# Side-chain swaps in a nanobody against a DUF7336 domain-containing protein

The target was a DUF7336 domain-containing protein, possibly a single domain of it, from Candidatus Paracaedibacteraceae bacterium 'Lake Konstanz'.

Target sequence: MKTVFRLTHINKVNQDIKGIGIYASKLEAEKAIERTLPLEGFCDCPDGFVITEIEIDKDLIPCRDH

Starting nanobody, numbered sequentially along the chain: QVQLVESGGGLVQAGASLRLSCAASGSISDSSVSAFGWYRQAPGKQRELVAAIFLRSGRTNYADSVKGRFTISRDRAKNMVYLQMNSLKPEDTAVYYCNFAWLLGNPFRSSWGQGTQVTVSS

Co-folded model of the target and the binder:
Amino acid sequence: MKTVFRLTHINKVNQDIKGIGIYASKLEAEKAIERTLPLEGFCDCPDGFVITEIEIDKDLIPCRDH
Amino acid sequence: QVQLVESGGGLVQAGASLRLSCAASGSISDSSVSAFGWYRQAPGKQRELVAAIFLRSGRTNYADSVKGRFTISRDRAKNMVYLQMNSLKPEDTAVYYCNFAWLLGNPFRSSWGQGTQVTVSS
């Protein structure tokens, strides 16, 4: 099973949501947090980062097959 | 919960040095995706990140305006974070805040100190 990791940021100060990137591993997404934190729009809300694990080649529409 | 108390601010002349201290208390794990940060806010300006130290990687980042002059460091045993400020300029005048953040913070909130004033006269 192959998964990727999407990094987003939710800025509670100004209600902005930004997609940062998609990474092959959780570690690479965490490194991207470190690069992104100092930037304008991110540093004022340092607790806004979210990593979401996403399966590749998975249908998003529910299926009832067995 | 992490609680933070800053100290070490003061009035100094341009070119002087100061060391700010931040005492942290509460549960902190070095394996977590988290950071201590020093922020500053001058009158009429937005708060800006000056320096950060990331607990898991040990990496540090600095604002361009302080690079080469300021050093963030951590004493893990004492749960202290420091900002060594050398070659101070009047432009460094601000209230300095210590921050701790769980960077993946959905169940947790970041913590801020009350600030310590640094004033640099020319």
């Amino acid at each position: 099973m192959k998964t990727v990791f999407r990094l987003t940021h939710i800025n509670k100060v100004n209600q902005d949501i930004k997609g940062i990137g998609i990474y092959a591993s959780k570690l690479e997404a965490e490194k991207a947090i470190e690069r992104t934190l100092p930037l304008e729009g991110f540093c004022d809300c340092p607790d806004g980062f979210v990593i979401t694990e996403i399966e590749i080649d998975k249908d998003l529409i529910p299926c009832r097959d067995h | 919960q992490v609680q933070l108390v800053e100290s070490g601010g003061g009035l100094v002349q341009a070119g002087a040095s100061l060391r700010l201290s931040c005492a942290a208390s509460g549960s902190i794990s070095d394996s977590s995706v988290s950071a201590f940060g020093w922020y500053r806010q001058a009158p009429g300006k937005q708060r800006e990140l000056v320096a950060a130290i990331f607990l898991r990687s040990g990496r540090t980042n600095y604002a361009d305006s302080v690079k080469g002059r300021f050093t963030i460091s951590r004493d893990r045993a004492k749960n202290m974070v420091y900002l060594q400020m050398n070659s101070l300029k009047p432009e460094d005048t601000a209230v300095y805040y210590c921050n701790f953040a769980w960077l993946l913070g959905n169940p947790f909130r970041s913590s801020w100190g009350q600030g310590t004033q640094v004033t640099v006269s020319s």

All structures and outcomes below were computed predictions, and none was tested by experiment.

## 1. R59N

The R59N variant would be expected to bind the target more tightly than the starting nanobody. Arg59, in the binder's CDR2, had formed a salt bridge with Glu34 on a target helix, and Asn59 made a hydrogen bond to the same residue. A short, neutral donor may have served this carboxylate with less loss of side-chain freedom than a long arginine. R59N was carried forward into the working design.

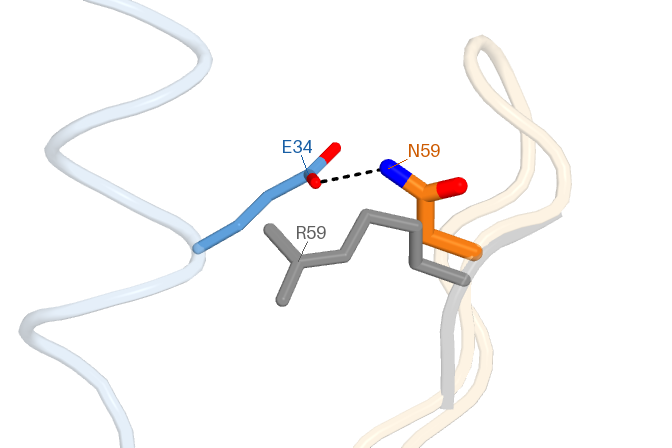
R59N beside target Glu34, with the old side chain in gray, the new one in orange and the target in blue. Each close-up shows one of several predicted models, with close polar atoms joined by dashes; a bond that most other predictions lack is treated as absent in the text.

## 2. V33A

With V33A in place, predicted binding was about the same as for the working design. Val33 in CDR1 had rested against the target's Glu30, which the smaller alanine only grazed. That packing apparently contributed little, and valine was retained.

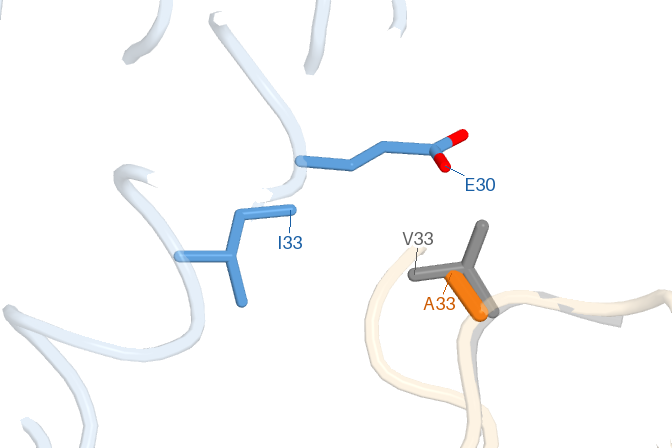
V33A with target Glu30 and Ile33.

## 3. L103N

The predicted verdict on L103N was a large loss. Leu103 in CDR3 had packed against the target's Ile33, Leu37 and Pro46, and its backbone had hydrogen-bonded to that of target Phe49. With asparagine, no reliable binding arrangement emerged. A polar amide was probably a poor match for these nonpolar neighbors.

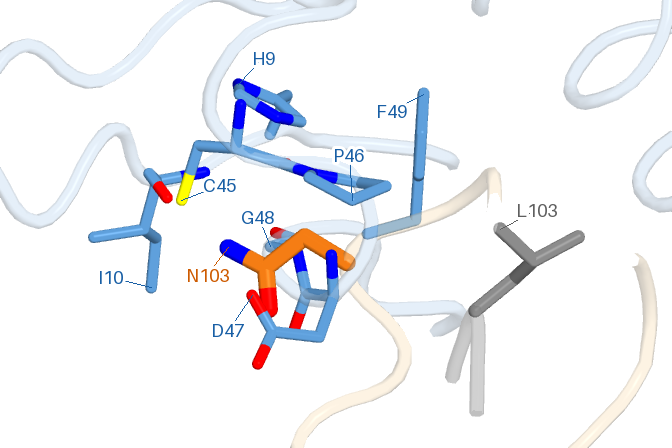
L103N laid onto the earlier design's pose, with target residues including Pro46, Asp47 and Phe49.

## 4. L103I

The L103I variant, built from the working design, was predicted to be much the weaker binder. It too could not be placed on the target with confidence, although isoleucine matches leucine in size and is also hydrophobic. Isoleucine branches closer to the backbone, which may have disturbed the fit or the backbone bond to target Phe49. Both swaps at this position thus suggested a need for leucine's shape as well as its nonpolar character.

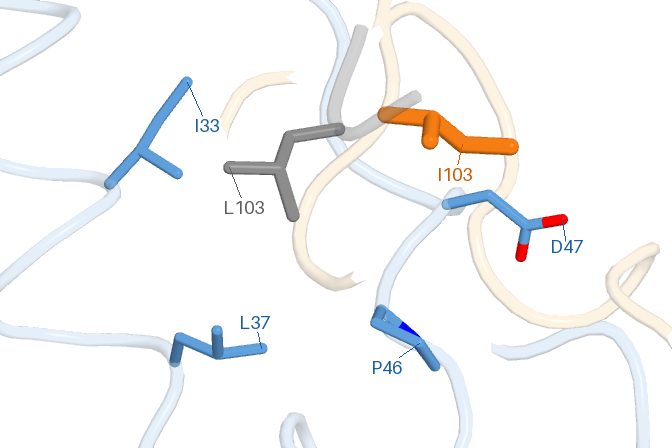
L103I laid onto the earlier design's pose, with target Ile33, Leu37, Pro46 and Asp47.

## 5. W102K

One would expect the W102K variant to bind more weakly than the working design. Trp102 in CDR3 had made only marginal contact with the target's Asp47. Lysine brushed both Pro46 and Asp47 but formed no salt bridge. These faint contacts did not explain the loss.

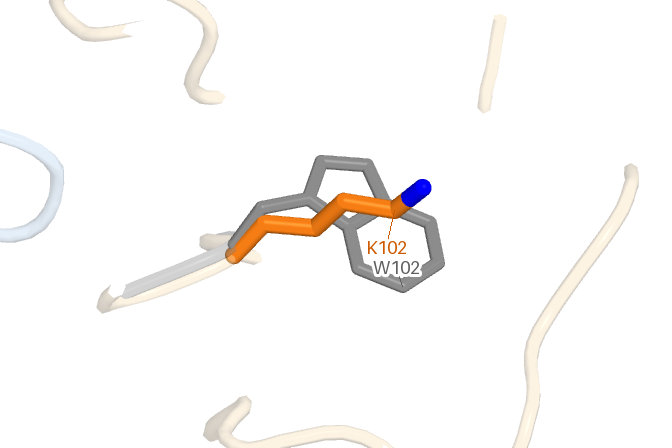
W102K, with no target residue close enough to be drawn.

## 6. W102N

With W102N in place, modelled binding was weaker than for the working design. Like lysine, asparagine lay at the fringe of target Pro46 and Asp47. Since both polar replacements lost ground with little change in contacts, the tryptophan ring may have supported the shape of CDR3. Trp102 stayed.

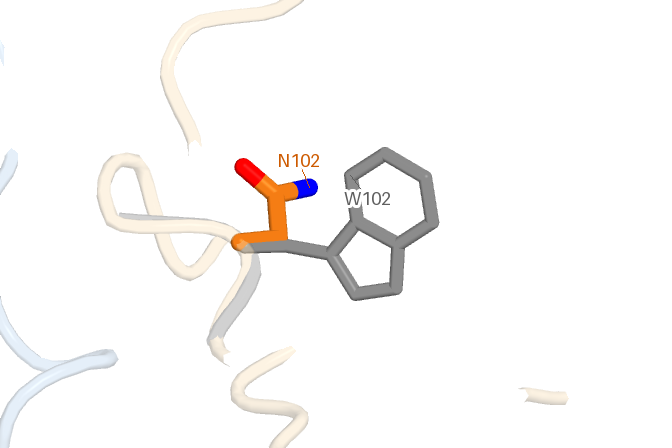
W102N, with no target residue near enough to be shown.

## 7. P107A

For P107A, the computed verdict was a gain. Pro107 in CDR3 had no consistent target contact and Ala107 only skimmed target Phe49, but the nanobody shifted on the target. Binder Leu103 left Ile33 and gained packing against Glu30 and Ile51, while the backbone of binder Val33 gained a hydrogen bond to Glu30. Binder Leu49 lost its packing on Leu37, as did Ala101 on Pro46.

Proline restricts the backbone and lacks an amide hydrogen, so removing it may have let the loop settle more favorably along the target's strand. P107A joined R59N in the working design.

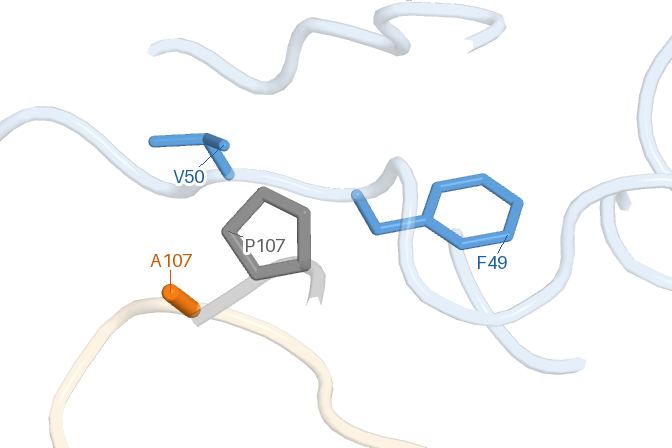
P107A with target Phe49 and Val50, the old binder laid onto the new pose.

## 8. S32N

Made from the updated working design, the S32N variant was the weaker binder in prediction. Ser32 in CDR1 had scarcely reached target Glu30, whereas asparagine hydrogen-bonded to it and packed against Leu27. Binder Val33 also gained packing on Glu34. However, Glu30 lost both its salt bridge with binder Arg56 and its bond to the Val33 backbone. The new contacts seemed to have displaced more valuable ones.

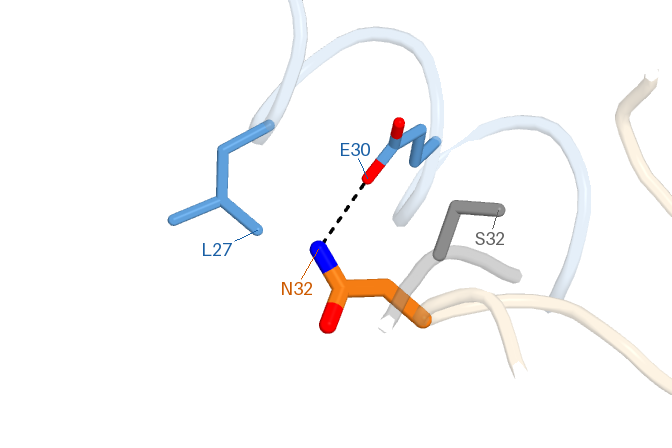
S32N with target Leu27 and Glu30.

## 9. F54K

The F54K variant would be expected to bind far more weakly than the working design. Phe54 in CDR2 had lain against Glu34 and Leu37 of the target helix, and the lysine variant yielded no dependable pose. Although a positive charge might seem suited to Glu34, the position probably needed a nonpolar side chain beside Leu37.

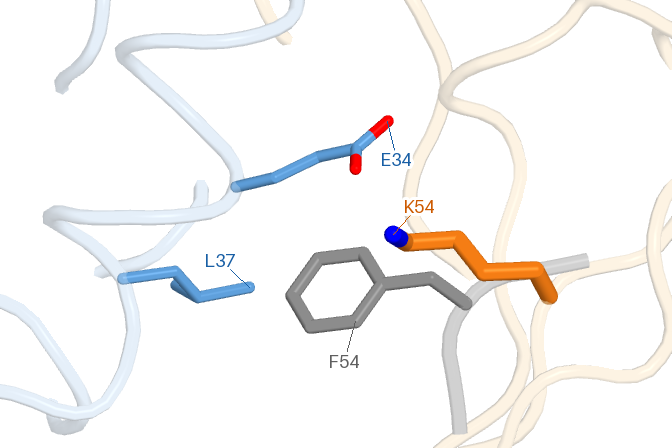
F54K with target Glu34 and Leu37.

## 10. S57N

With S57N in place, predicted binding fell far below that of the working design. Ser57 in CDR2 had hydrogen-bonded to target Glu34, which asparagine hardly contacted, and binder Asn59 lost its bond to Glu34 too. Binder Arg56 moved its salt bridge from Glu30 to Glu34, and Val33 gained packing on Glu34 while losing its backbone bond to Glu30. The loss may have reflected this wider rearrangement, which stripped Glu30 of both polar partners.

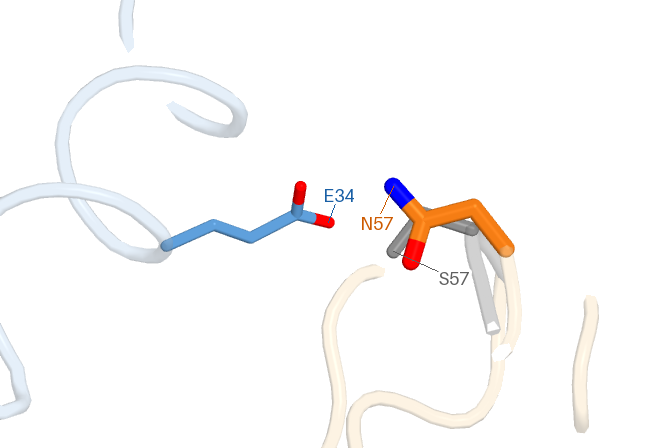
S57N with target Glu34.

## 11. A107T

The modelled verdict on A107T was neutral. Threonine, like alanine, made only glancing contact with target Phe49, and the neighboring binder residue Phe108 lost its packing on Asp47. This fitted the idea that the earlier gain had come from removing proline rather than from alanine itself. Ala107 was kept.

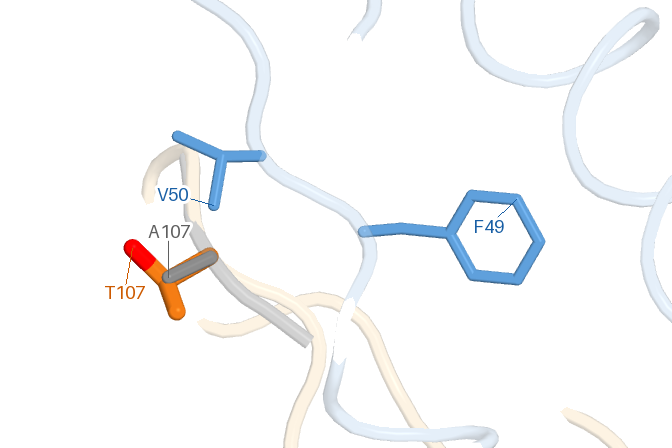
A107T with target Phe49 and Val50.

## 12. F108M

The F108M variant was derived from the working design and was predicted to be the stronger binder. Phe108 in CDR3 had packed against the target's Ile33, Asp47 and Phe49, with a backbone-to-backbone hydrogen bond to Phe49. Methionine preserved all of these, while binder Val33 lost its backbone bond to Glu30. The contacts alone did not explain the gain, though a flexible nonpolar chain may have fitted between helix and strand better than a rigid ring. F108M was carried forward.

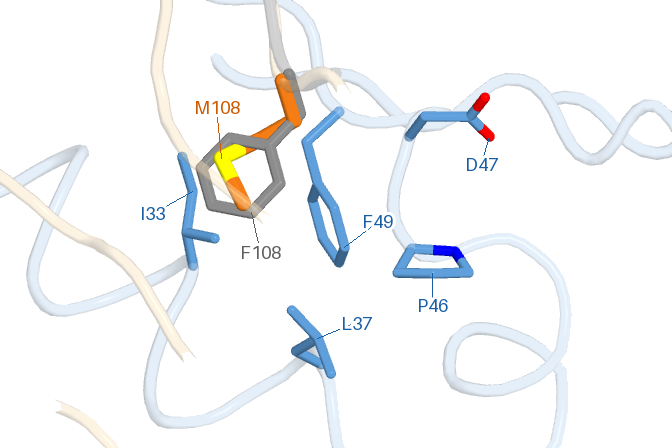
F108M with target Ile33, Leu37, Pro46, Asp47 and Phe49.

## 13. N61M

One would expect the N61M variant to bind just as tightly as the working design. Asn61 in CDR2 had rested on Pro38, in a target loop, and methionine did the same. The more hydrophobic side chain brought no evident benefit and was not adopted.

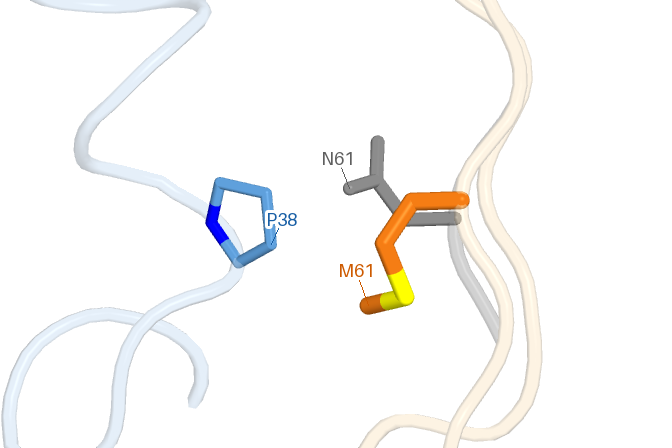
N61M with target Pro38.

## 14. N99F

With N99F in place, computed binding was weaker than for the working design. Asn99, at the base of CDR3, had lightly touched target Pro46, and phenylalanine held no persistent target contact. Binder Ser110 gained a hydrogen bond and packing with Asp47, so the contacts offered no clear cause for the loss. The bulky ring may have disturbed the base of the loop.

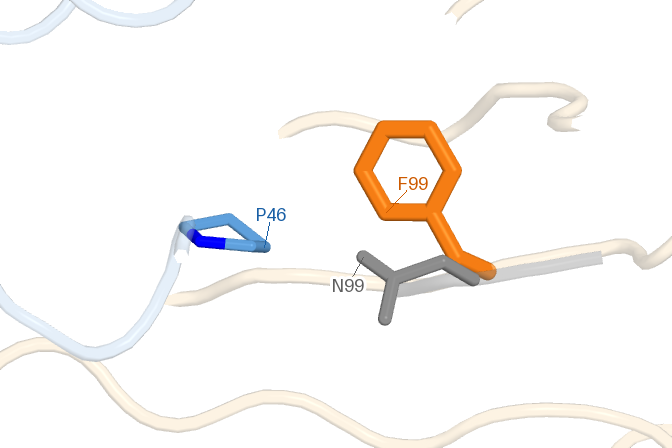
N99F with target Pro46.

## 15. F54L

For F54L, the predicted verdict was neutral. Phe54 had by then covered target Glu34, Leu37 and Pro38, whereas leucine packed on Glu34 alone. Binder Ser57 and Asn59 lost their hydrogen bonds to Glu34, but Arg56 gained a salt bridge to it and Val33 packed against it, perhaps in compensation. Set against the lysine result, this suggested that nonpolar character mattered more here than an aromatic ring. Phe54 remained.

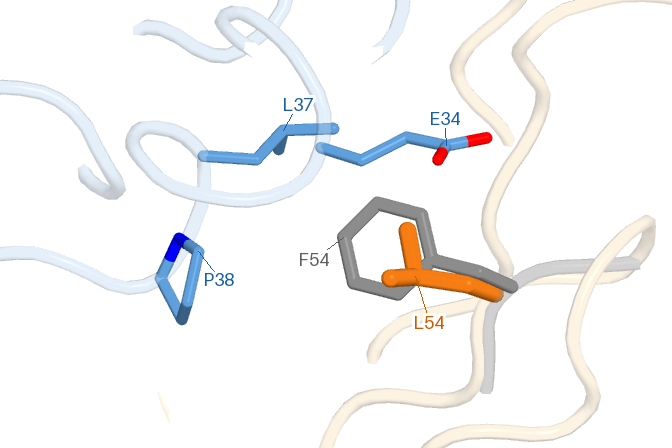
F54L with target Glu34, Leu37 and Pro38.

## 16. A101Y

The A101Y variant, built on the working design, was predicted to be by far the weaker binder. Ala101 in CDR3 had only grazed target Pro46. Tyrosine packed against both Pro46 and Leu37, but binder Phe54 lost its packing on Leu37 and Pro38. Leucine at position 54 had lacked those same contacts without penalty, so crowding by the large tyrosine ring was a likelier cause than their loss alone.

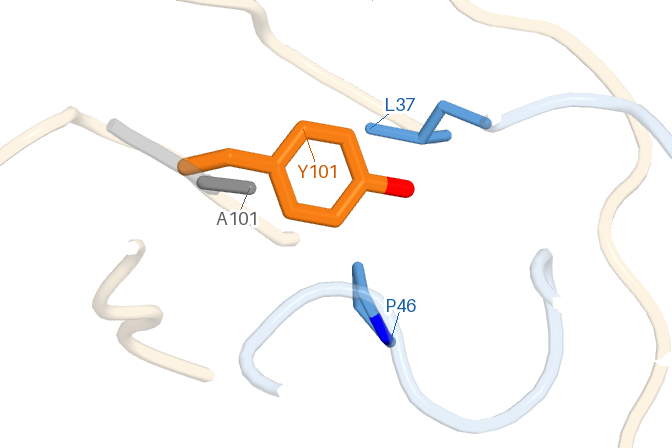
A101Y with target Leu37 and Pro46.

## 17. N61Y

The N61Y variant would be expected to bind about as tightly as the working design. Tyrosine lay against target Pro38, as asparagine and methionine had. With an amide, a thioether and an aromatic ring faring alike, this contact appeared to depend little on side-chain chemistry. Asn61 was retained.

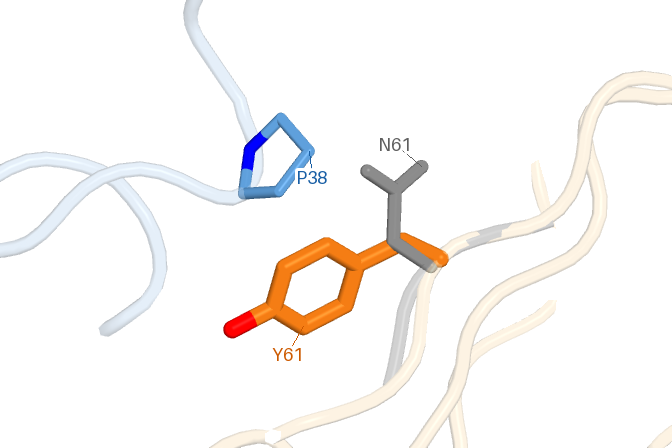
N61Y with target Pro38.

## 18. S32T

With S32T in place, predicted binding was essentially unchanged from the working design. Threonine stayed at the margin of target Glu30, as serine had. Unlike asparagine, this small hydroxyl residue left the surrounding contacts intact, which probably explained why it was tolerated. Ser32 stayed.

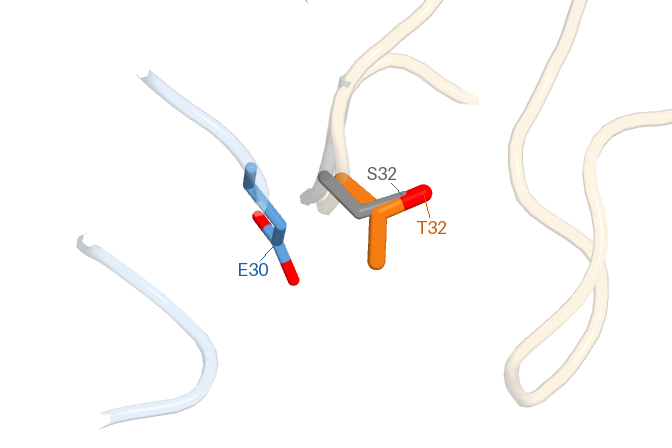
S32T with target Glu30.

## 19. S57K

The computed verdict on S57K was neutral, and the swap was not kept. Lysine gave up serine's hydrogen bond to target Glu34 and found no lasting contact of its own. Binder Asn59 also lost its bond to Glu34, and Phe54 its packing on Pro38. In exchange, Arg56 gained a salt bridge with Glu34, Val33 packed on Glu34 and Ser110 packed on Asp47.

The serine bond was therefore apparently dispensable. In contrast to S57N, Arg56 kept its salt bridge with Glu30, which may account for the difference, although the two swaps were made in different working designs.

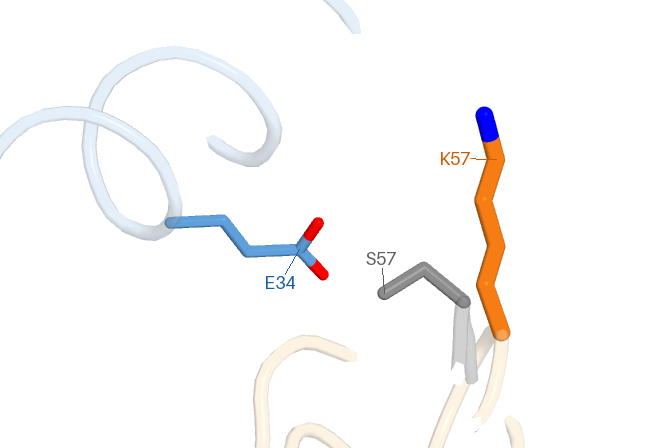
S57K with target Glu34.

## Final design

The best design was that of trial 12, which combined R59N, P107A and F108M. It was predicted to bind far better than the starting nanobody, and its interface was modelled with confidence.

Final sequence: QVQLVESGGGLVQAGASLRLSCAASGSISDSSVSAFGWYRQAPGKQRELVAAIFLRSGNTNYADSVKGRFTISRDRAKNMVYLQMNSLKPEDTAVYYCNFAWLLGNAMRSSWGQGTQVTVSS

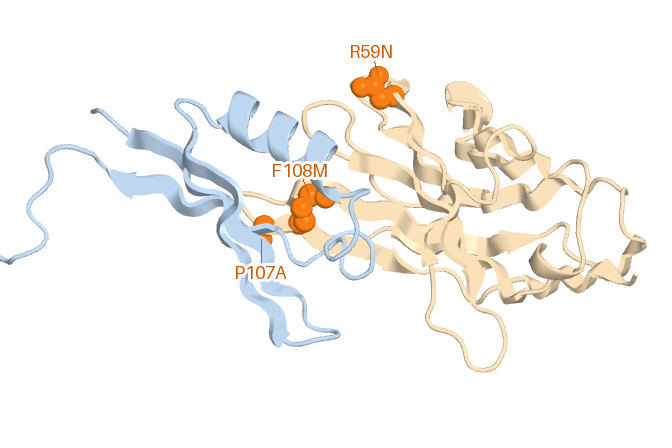
The whole final complex, with the target in pale blue, the binder in pale orange and the side chains that differ from the start as orange spheres.

## What the predictions favored against this target

Along the target helix, the predictions favored polar partners for the two glutamates: binder Arg56 for Glu30, and Ser57 and Asn59 for Glu34. The partners of Glu34 could be exchanged, whereas both swaps that broke the bridge between Arg56 and Glu30 lowered predicted binding. Position 54, over Glu34 and Leu37, called for a hydrophobic residue such as phenylalanine or leucine.

CDR3 engaged both helix and strand. The favored residues were leucine at 103, which ended against Glu30 and Ile51, a small non-proline residue at 107, and methionine at 108, which packed on Ile33, Asp47 and Phe49. The backbones of binder Asn106 and Met108 paired with those of target Ile51 and Phe49, while Gly105 and Asn106 hydrogen-bonded to Lys26. Framework residues Tyr39, Leu49 and Trp112 met the target's loop residues Cys43, Pro38 and Pro46, but were never varied. Binder positions 33 and 61 tolerated the swaps tried.

The predictions argued against asparagine at 32 or 57, lysine at 54, large rings at 99 or 101, and polar replacements for Trp102. Asparagine and isoleucine at 103 were also strongly disfavored, though both were tried before the pose shifted. Overall, the predictions favored refining the fit of existing contacts and freeing the CDR3 backbone over adding bulk to reach new ones.